# A minibinder against a HEPN domain-containing protein from the DPANN group

Target, HEPN domain-containing protein: MKIQDYFKEGLLRKVKVDRSEIKGSLDLAKRFLERAKGNMKIGYFDIAFTLAYNSMFHSARVLLFSLGVKERSHFAMINFLKAKFKGSKHIFQFLTILDSYRLSRHAIQYRGELCSELDAEEAIKDAEGFFNVVKDYFNKTKTL

Starting binder, a 64-residue minibinder: MTIRERQNEAFEEFVRRFRRERPDATRQDLLDAAVDQYLAFAEENGVELSELPFPDPRLLRPPR

The predicted pose of the binder on its target:
């Protein structure tokens, strides 16, 4: 499916850029990351993994909302951003990881796949890395 | 064999070779190279990135 099809099919929509909504997504990304770490400490690895994914999802929304786009589909958001940020090595890397975690989260949540401590630990590290990259992106767009 | 199955096989071979050739490489070093392998695989097979998600990150782990 081509990127233009995402808009035609209503999976993505163009919106007016609203910096308060962008900041709200950044705050949500941080809050989910903190919740993931808390659940990791008490051994709820599947919950920690899901919350790390949610943190990465909201970090991706910072990028998406900054481009004047909102999503109705996680798939469409992630693939649109992968195309848009293909030239931005670290952002692109986290987006490819996020897409893989989208599939893993679905397997864990709906098909009963086990989530190990290592799975959750790696997801939290990736969520923290993505949050930091996106925070820097947000700060740069603020000063421009 | 599906494109996804071929991707996973190629990716596992790539990871094994990378770790053999660069035993001191960090996870980030491997990930950088793995993303390049993913892009090359998609191009070589004429597949859009939206139709071929990045391989399971668990495949980046050392063999047991």
């Amino acid at each position: 499916m081509k990127i233009q099809d995402y808009f035609k099919e209503g999976l993505l929509r163009k919106v007016k850029v609203d910096r308060s909504e962008i900041k709200g997504s950044l705050d949500l990304a941080k809050r989910f990351l903190e919740r993931a770490k808390g659940n990791m400490k008490i051994g709820y690895f599947d919950i920690a993994f899901t919350l790390a994914y949610n943190s990465m999802f909201h970090s991706a929304r910072v990028l998406l909302f900054s481009l004047g786009v909102k999503e109705r589909s996680h798939f469409a958001m992630i693939n649109f951003l992968k195309a848009k940020f293909k030239g931005s090595k670290h952002i692109f890397q986290f987006l490819t990881i996020l897409d893989s975690y989208r599939l893993s989260r679905h397997a864990i949540q709906y098909r009963g796949e086990l989530c190990s401590e290592l799975d959750a630990e790696e997801a939290i590290k990736d969520a923290e890395g993505f949050f930091n990259v996106v925070k820097d992106y947000f700060n740069k767009t603020k000063t421009l | 064999m599906t494109i996804r199955e071929r991707q996973n096989e190629a990716f596992e071979e790539f990871v094994r070779r990378f770790r053999r050739e660069r035993p001191d490489a960090t996870r980030q070093d491997l990930l950088d190279a793995a993303v390049d392998q993913y892009l090359a695989f998609a191009e070589e097979n004429g597949v859009e990135l939206s139709e071929l998600p990045f391989p399971d990150p668990r495949l980046l782990r050392p063999p047991r």

Everything reported here about structure or binding was predicted by computation, and nothing was measured.

The site lay mostly on the target's helices, with some loop residues at its edges. The binder met it with its second helix and the long loop that follows; its first helix made no steady contact. Along helix 2, the binder's Leu31 packed against the target's Ile97, while Val35 and Leu39 rested on Phe92. Asp32 paired with Lys89 and hydrogen-bonded to Gln93, and Tyr38 hydrogen-bonded to Lys82. In the loop, Ser50 sat on Asn79, Pro53 on Leu103, Phe54 on Thr96, and Pro57 on Ser100 and Tyr101. Two binder arginines met acidic target residues: Arg27 formed a salt bridge with Asp126, and Arg61 with Asp119 and Glu122.

Each candidate below was compared with the parent sequence, meaning the best design up to that point.

## 1. Phenylalanine 54 to tryptophan, proline 57 to aspartate

With phenylalanine 54 to tryptophan and proline 57 to aspartate, the candidate was less likely to bind than the parent sequence, by the model. Phe54 had packed against the target's Thr96, and its backbone had hydrogen-bonded to Ser100; Pro57 had covered Ser100 and Tyr101. The candidate's placement was uncertain, so its new contacts are unknown. Aspartate's charge may have suited Tyr101 poorly, but the two mutations cannot be separated. The parent was kept.

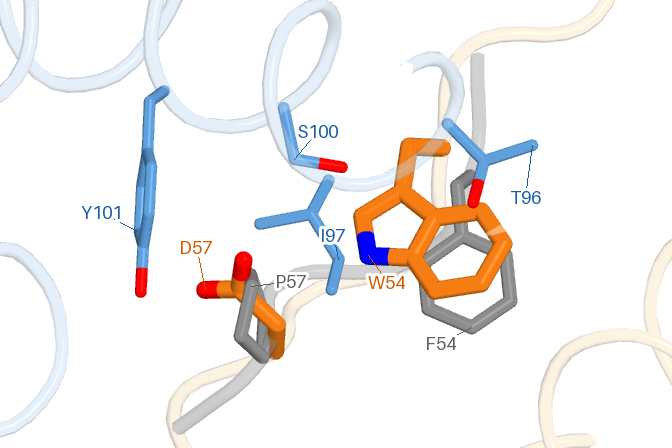
Phenylalanine 54 to tryptophan and proline 57 to aspartate, laid onto the parent's pose, with old side chains in gray, new ones in orange, and the target's Thr96, Ile97, Ser100 and Tyr101 in blue. In every panel, a dashed line is a polar contact in that particular model; the text goes by what most predictions agree on, which may be fewer bonds.

## 2. Aspartate 56 to proline

Aspartate 56 to proline, made alone, was predicted to improve binding by a large margin. Asp56, in the loop, had no steady partner on the target, and Pro56 only grazed Ser100. Elsewhere, the binder's Ser50 gained packing against Phe75, while Asp32 lost its packing against Lys89. So little direct contact does not account for so large a gain; proline's stiffness may have helped hold the loop in shape. Pro56 was carried forward into a new parent sequence.

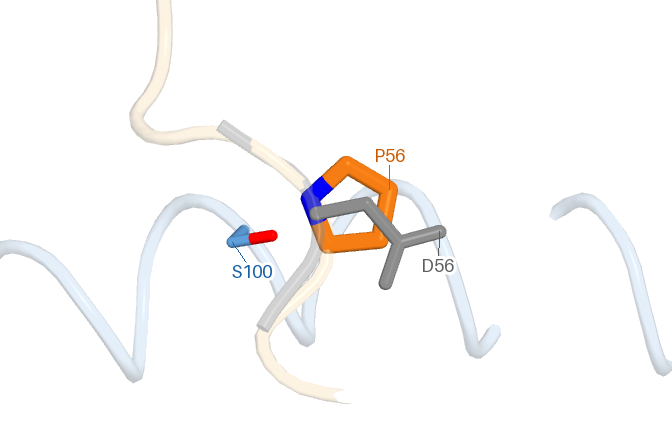
Aspartate 56 to proline, with the target's Ser100.

## 3. Glutamate 13 to arginine, arginine 20 to alanine, phenylalanine 54 to alanine

This candidate combined glutamate 13 to arginine, arginine 20 to alanine and phenylalanine 54 to alanine, and it was computed to be more favorable than the parent. Residues 13 and 20, on helix 1, had no steady target contact before or after. Ala54 kept the contacts listed for Phe54: packing on Thr96 and a backbone hydrogen bond to Ser100. Nearby, Leu31 gained a backbone hydrogen bond to Gln93, Val35 packed on Gln93, and Tyr38 reached Thr96. The smaller side chain at 54 may have let its neighbors settle closer, though no single mutation can be credited. All three were carried forward.

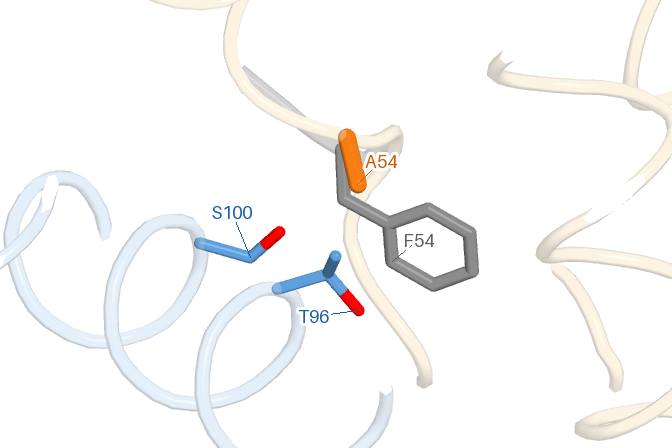
Phenylalanine 54 to alanine, with the target's Thr96 and Ser100.

## 4. Arginine 4 to asparagine, alanine 54 to phenylalanine

Arginine 4 to asparagine was joined by alanine 54 to phenylalanine, which restored the original residue there. The pair was predicted to impair binding severely. Arg4, on helix 1, had only lightly touched the target's Leu103, and Asn4 made no steady contact. Phe54 again packed on Thr96 and kept the backbone hydrogen bond to Ser100, so the loss showed up elsewhere: Leu31's backbone bond to Gln93, Val35's packing on Gln93 and Pro53's packing on Asp99 all disappeared. The bulk of phenylalanine may have disturbed its neighbors, but asparagine 4 could have contributed. The parent sequence stood.

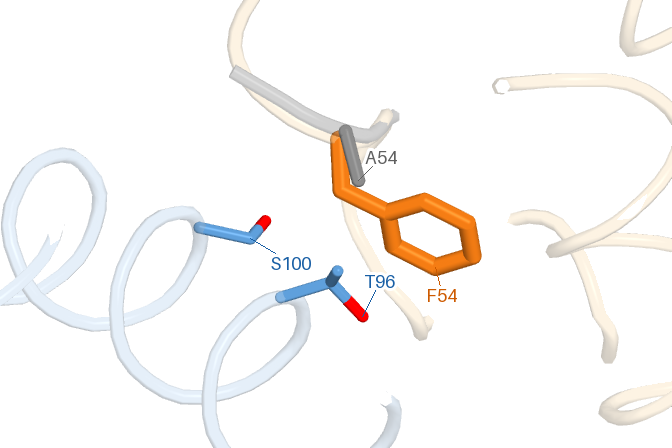
Alanine 54 to phenylalanine, with the target's Thr96 and Ser100.

## 5. Asparagine 8 to phenylalanine, proline 57 to valine

Asparagine 8 to phenylalanine and proline 57 to valine together made a candidate less likely to bind, by the model. Residue 8, on helix 1, touched nothing steadily in either form. In the loop, Pro57 had packed on Ile97 and Tyr101; Val57 kept both, added Ser100, and gained a backbone hydrogen bond to Ser100. Against that, Leu31 lost its backbone bond to Gln93, and Pro53 lost its packing on Asp99 and Leu103. Those losses may have outweighed the local gain. Neither mutation was kept.

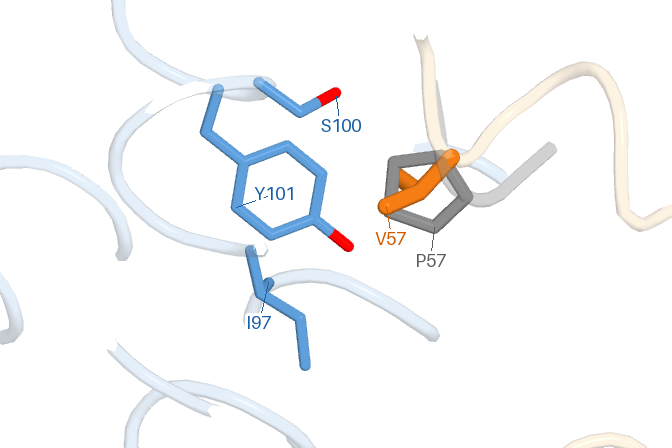
Proline 57 to valine, with the target's Ile97, Ser100 and Tyr101.

## 6. Proline 57 to valine

Proline 57 to valine, now tested alone on the same parent, was computed to be strongly unfavorable. Val57 made the same local contacts as in the previous candidate, including the backbone hydrogen bond to Ser100. Leu31's backbone bond to Gln93 was lost again, as was Pro53's packing on Asp99, and Ala54's backbone bond moved from Ser100 to Asp99. The contacts at position 57 do not explain the drop, which may reflect the changes around it. The parent sequence remained in place.

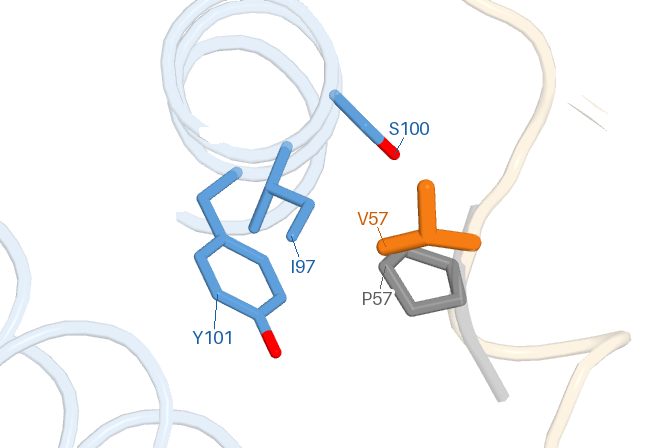
Proline 57 to valine on its own, with the target's Ile97, Ser100 and Tyr101.

## 7. Aspartate 24 to glycine, proline 57 to valine

Here aspartate 24 to glycine accompanied proline 57 to valine, and the model again expected weaker binding than for the parent. Residue 24 lies in a loop away from the target and had no steady contact in either form. Val57 repeated its contacts with Ile97, Ser100 and Tyr101. Ala54 gained contacts with Asp99 and Ser100, but Leu31's bond to Gln93 and Pro53's packing on Asp99 and Leu103 were missing. Glycine 24 did not make valine 57 acceptable, and both were dropped.

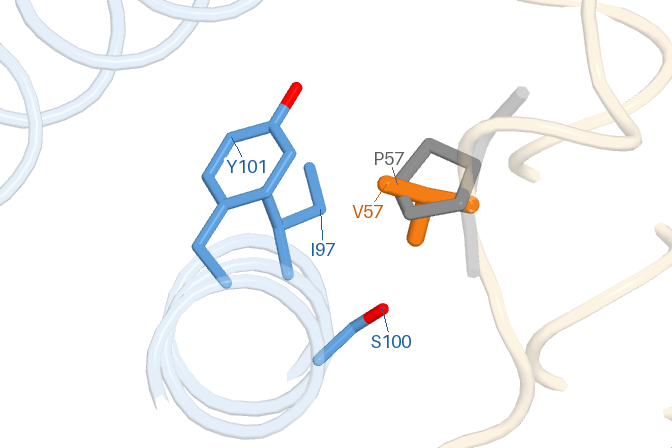
Proline 57 to valine in the candidate that also carried glycine 24, with the target's Ile97, Ser100 and Tyr101.

## 8. Phenylalanine 11 to valine, proline 57 to valine

Phenylalanine 11 to valine was paired with proline 57 to valine, and this candidate was more likely to bind than the parent sequence, by the model. Residue 11, on helix 1, had no steady target contact in either form. Val57 packed on Ile97 and Tyr101 and kept its backbone bond to Ser100. This time Leu31 retained its bond to Gln93, and the binder's Arg58 gained a salt bridge with Glu113. Since valine 57 alone had fared badly, valine 11 made the difference in this pairing, perhaps because its smaller side chain altered packing within the binder. Both mutations were carried forward.

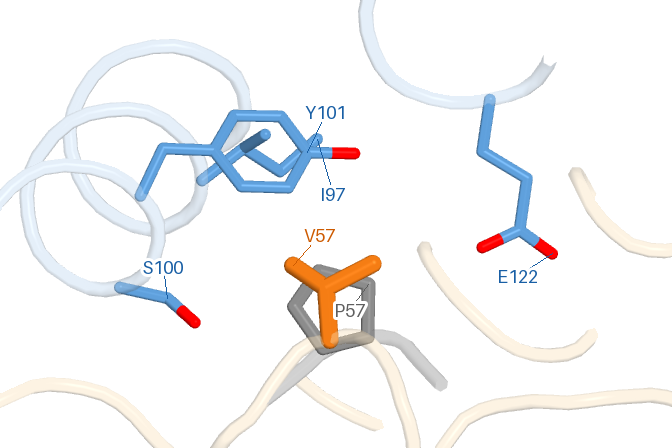
Proline 57 to valine in the candidate that also carried valine 11, with the target's Ile97, Ser100, Tyr101 and Glu122.

## 9. Leucine 39 to tryptophan, serine 50 to tryptophan

Leucine 39 to tryptophan and serine 50 to tryptophan were together predicted to impair binding greatly. In the new parent, Leu39 on helix 2 packed against Phe92, and Ser50 in the loop sat on Ile3 and Asn79. The model could not place this candidate reliably, so the tryptophans' contacts are unknown. Two much larger side chains may simply not have fitted, though their effects cannot be told apart. The parent was unchanged.

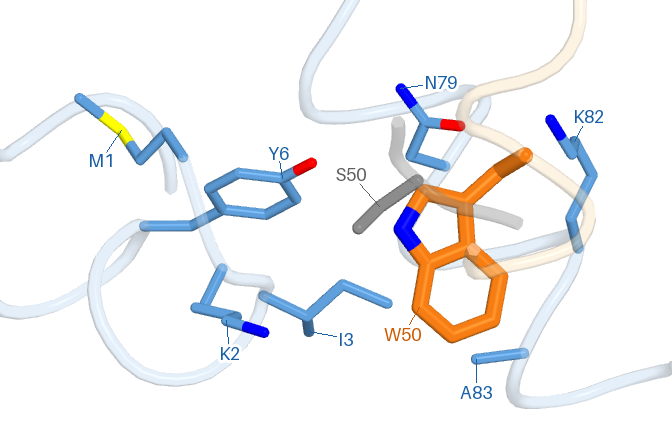
Serine 50 to tryptophan, laid onto the parent's pose, with the target's Met1, Lys2, Ile3, Tyr6, Asn79, Lys82 and Ala83.

## 10. Arginine 27 to asparagine, valine 35 to asparagine

Two helix 2 mutations, arginine 27 to asparagine and valine 35 to asparagine, gave a candidate far less likely to bind, by the model. Arg27 had formed salt bridges with Glu122 and Asp126, and Val35 had packed on Phe92 and Gln93. No dependable placement emerged. Asparagine has neither arginine's charge nor valine's greasy surface, so either replacement could plausibly have hurt. Neither was retained.

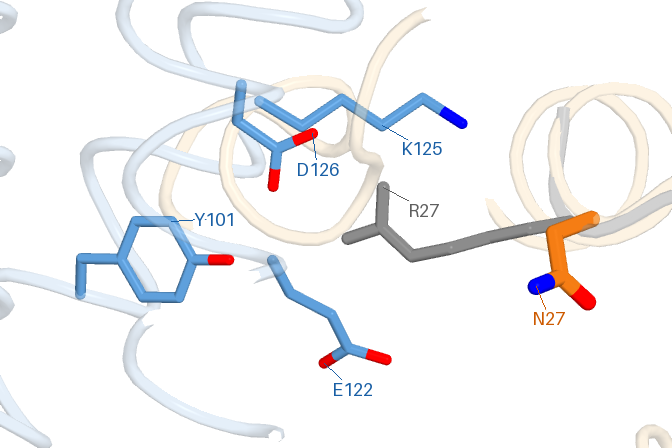
Arginine 27 to asparagine, laid onto the parent's pose, with the target's Tyr101, Glu122, Lys125 and Asp126.

## 11. Arginine 27 to glutamate

Arginine 27 to glutamate, tested alone, was computed to be highly unfavorable. It replaced a positive side chain that had bridged Glu122 and Asp126 with a negative one. The resulting pose was not trustworthy, but like charges facing each other offer a plausible reason for the fall. Arg27 stayed in the parent sequence.

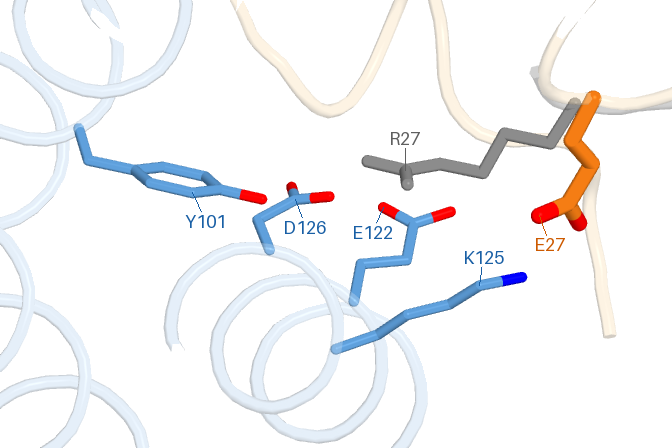
Arginine 27 to glutamate, laid onto the parent's pose, with the target's Tyr101, Glu122, Lys125 and Asp126.

## 12. Aspartate 32 to lysine, serine 50 to glutamate

Aspartate 32 to lysine came with serine 50 to glutamate, and the model predicted much poorer binding. Asp32 had hydrogen-bonded to Gln93 from helix 2, while Ser50 had rested on Ile3 and Asn79. How the new residues would sit remained unclear. A charged glutamate may have been poorly suited to the greasy Ile3, but the lysine may have mattered as much. The parent sequence carried on without them.

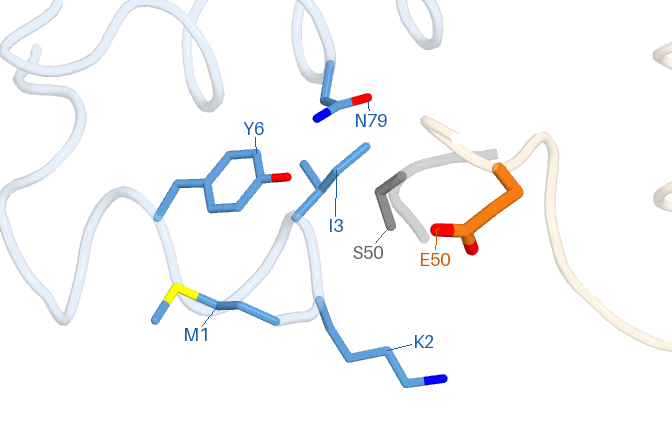
Serine 50 to glutamate, laid onto the parent's pose, with the target's Met1, Lys2, Ile3, Tyr6 and Asn79.

## 13. Arginine 27 to tryptophan, leucine 39 to isoleucine

With arginine 27 to tryptophan and leucine 39 to isoleucine, predicted binding fell sharply. Arg27's salt bridges with Glu122 and Asp126 could not be made by an uncharged tryptophan, which is the likelier reason. Leu39 had packed on Phe92, and isoleucine is similarly greasy, but its share of the loss is unknown. The binding pose was again unsettled. Both mutations were set aside.

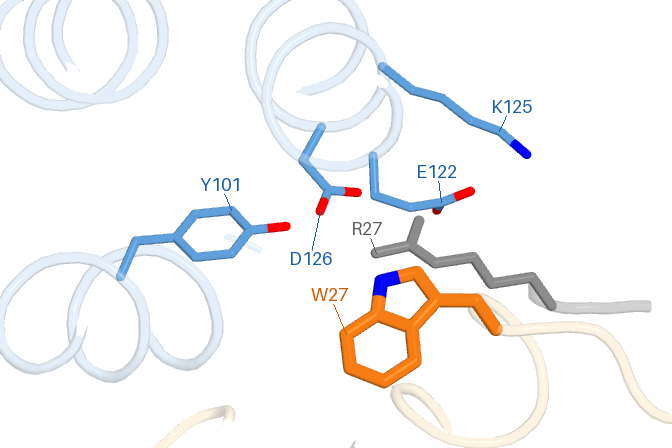
Arginine 27 to tryptophan, with the target's Tyr101, Glu122, Lys125 and Asp126.

## 14. Phenylalanine 14 to alanine, aspartate 32 to glutamate, leucine 59 to phenylalanine

Phenylalanine 14 to alanine, aspartate 32 to glutamate and leucine 59 to phenylalanine formed a triple candidate, computed to be far less favorable than the parent. Residues 14 and 59 had no steady target contact before or after. Glu32 exchanged Asp32's hydrogen bond to Gln93 for packing and a salt bridge with Lys89. Meanwhile Arg27 lost its packing and salt bridge with Glu122, and Leu31 lost its backbone bond to Gln93. Those losses may have outweighed the new salt bridge, but the source of the damage cannot be isolated. The parent was kept.

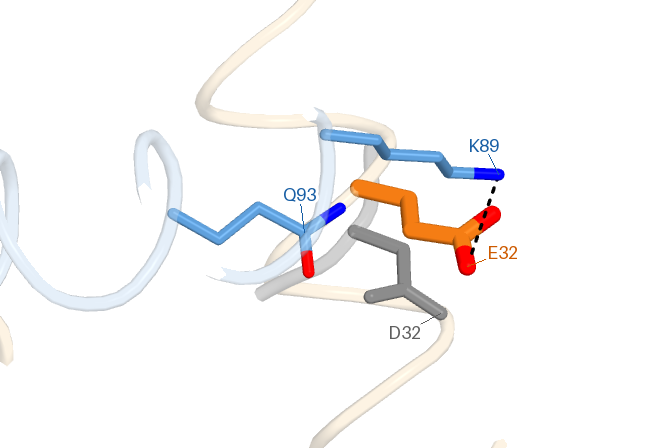
Aspartate 32 to glutamate, with the target's Lys89 and Gln93.

## 15. Proline 53 to lysine

Proline 53 to lysine, a single loop mutation, was predicted to impair binding plainly, though not drastically. Pro53 had packed on Leu103, and Lys53 still did. The contact list therefore shows no clear cause; a charged side chain may be a poorer neighbor for greasy leucine. Pro53 remained in the parent sequence.

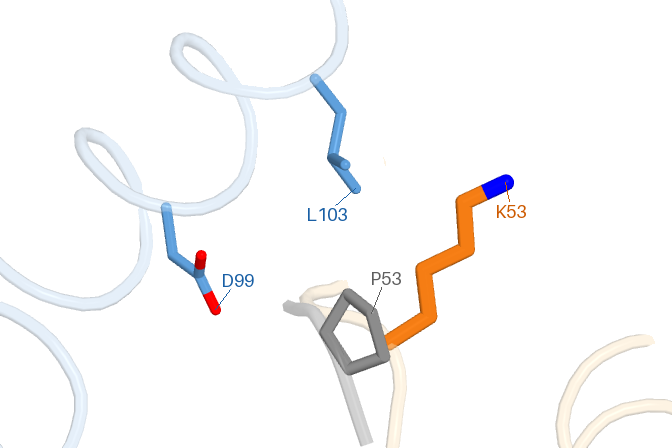
Proline 53 to lysine, with the target's Asp99 and Leu103.

## 16. Tyrosine 38 to asparagine, serine 50 to aspartate

Tyrosine 38 to asparagine and serine 50 to aspartate made binding much less likely, by the model. Tyr38 had hydrogen-bonded to Lys82 and packed on Lys82, Phe92 and Thr96; Ser50 had sat on Ile3 and Asn79. The model reached no firm placement. Asparagine lacks the broad aromatic ring that had covered three target residues, a plausible cause, although aspartate 50 may have added to the harm. Neither mutation was adopted.

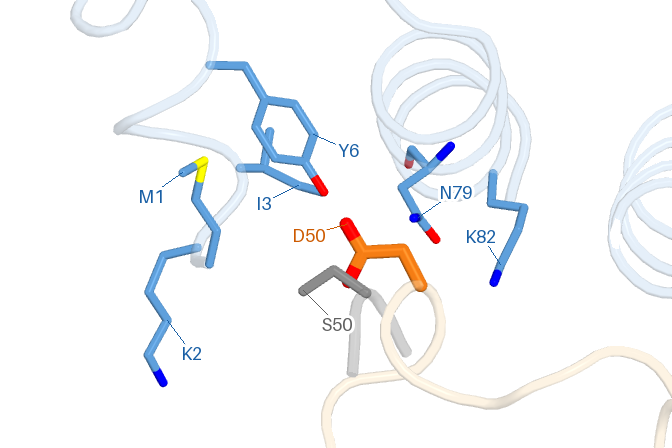
Serine 50 to aspartate, laid onto the parent's pose, with the target's Met1, Lys2, Ile3, Tyr6, Asn79 and Lys82.

## 17. Phenylalanine 18 to histidine, aspartate 32 to glutamate

Phenylalanine 18 to histidine was combined with aspartate 32 to glutamate, and the candidate was computed to be strongly unfavorable. Phe18, on helix 1, had no steady target contact, while Asp32 had hydrogen-bonded to Gln93. The new arrangement could not be resolved with confidence. Histidine is more polar than phenylalanine and may have upset the binder's own packing, but the contacts cannot show which mutation did the harm. The parent sequence was left as it was.

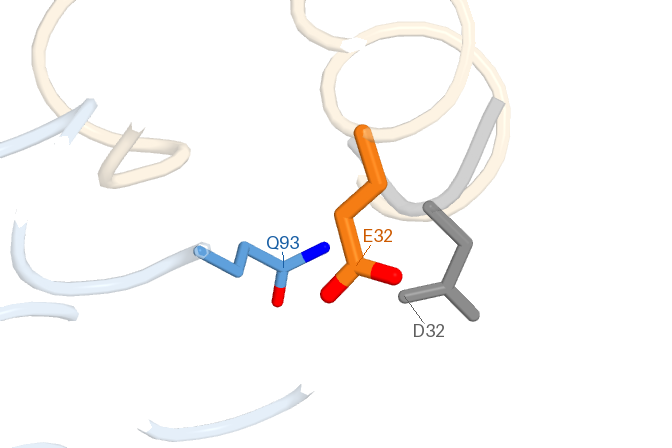
Aspartate 32 to glutamate, laid onto the parent's pose, with the target's Gln93.

## The final design

The best design was the one from candidate 8. It carried valine 11, arginine 13, alanine 20, alanine 54, proline 56 and valine 57, and was predicted to bind far better than the starting binder.

Final sequence: MTIRERQNEAVERFVRRFRAERPDATRQDLLDAAVDQYLAFAEENGVELSELPAPPVRLLRPPR

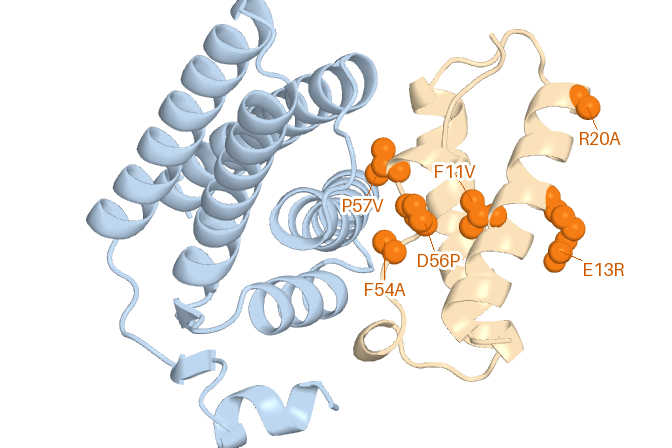
The whole final complex, with the target in pale blue, the binder in pale orange, and the side chains that differ from the start as orange spheres.

## What this target wants from a binder

The predictions favor a positive side chain at binder position 27, facing the target's Glu122 and Asp126. Glutamate alone was strongly unfavorable there, and asparagine and tryptophan fared no better, though each came with a second mutation. Arg58 and Arg61 also met acidic residues in the final model, but neither was tested.

Helix 2 also appears to need greasy or aromatic cover over Phe92: Val35, Tyr38 and Leu39. Every change at these positions was predicted to be harmful, but always alongside another mutation. Asp32 is best kept for the same reason, with the same doubt; even glutamate, which gained a salt bridge with Lys89, appeared only in failing combinations.

In the loop, the predictions favor small serine at 50, beside Ile3 and Asn79; tryptophan, glutamate and aspartate all appeared in much poorer candidates, none tested alone. Proline suits 53 better than lysine, and proline at 56 gave a large predicted gain by itself. Alanine looks preferable to phenylalanine or tryptophan at 54, though no test isolated it. Valine at 57 was favorable only with valine 11, so those two are best treated as a pair.

The predictions advise against removing or reversing the charge at 27, and against bulk or charge at 50. They also warn against judging a mutation by its own contacts alone: valine 57 gained a hydrogen bond and still fared badly until a residue away from the interface changed with it.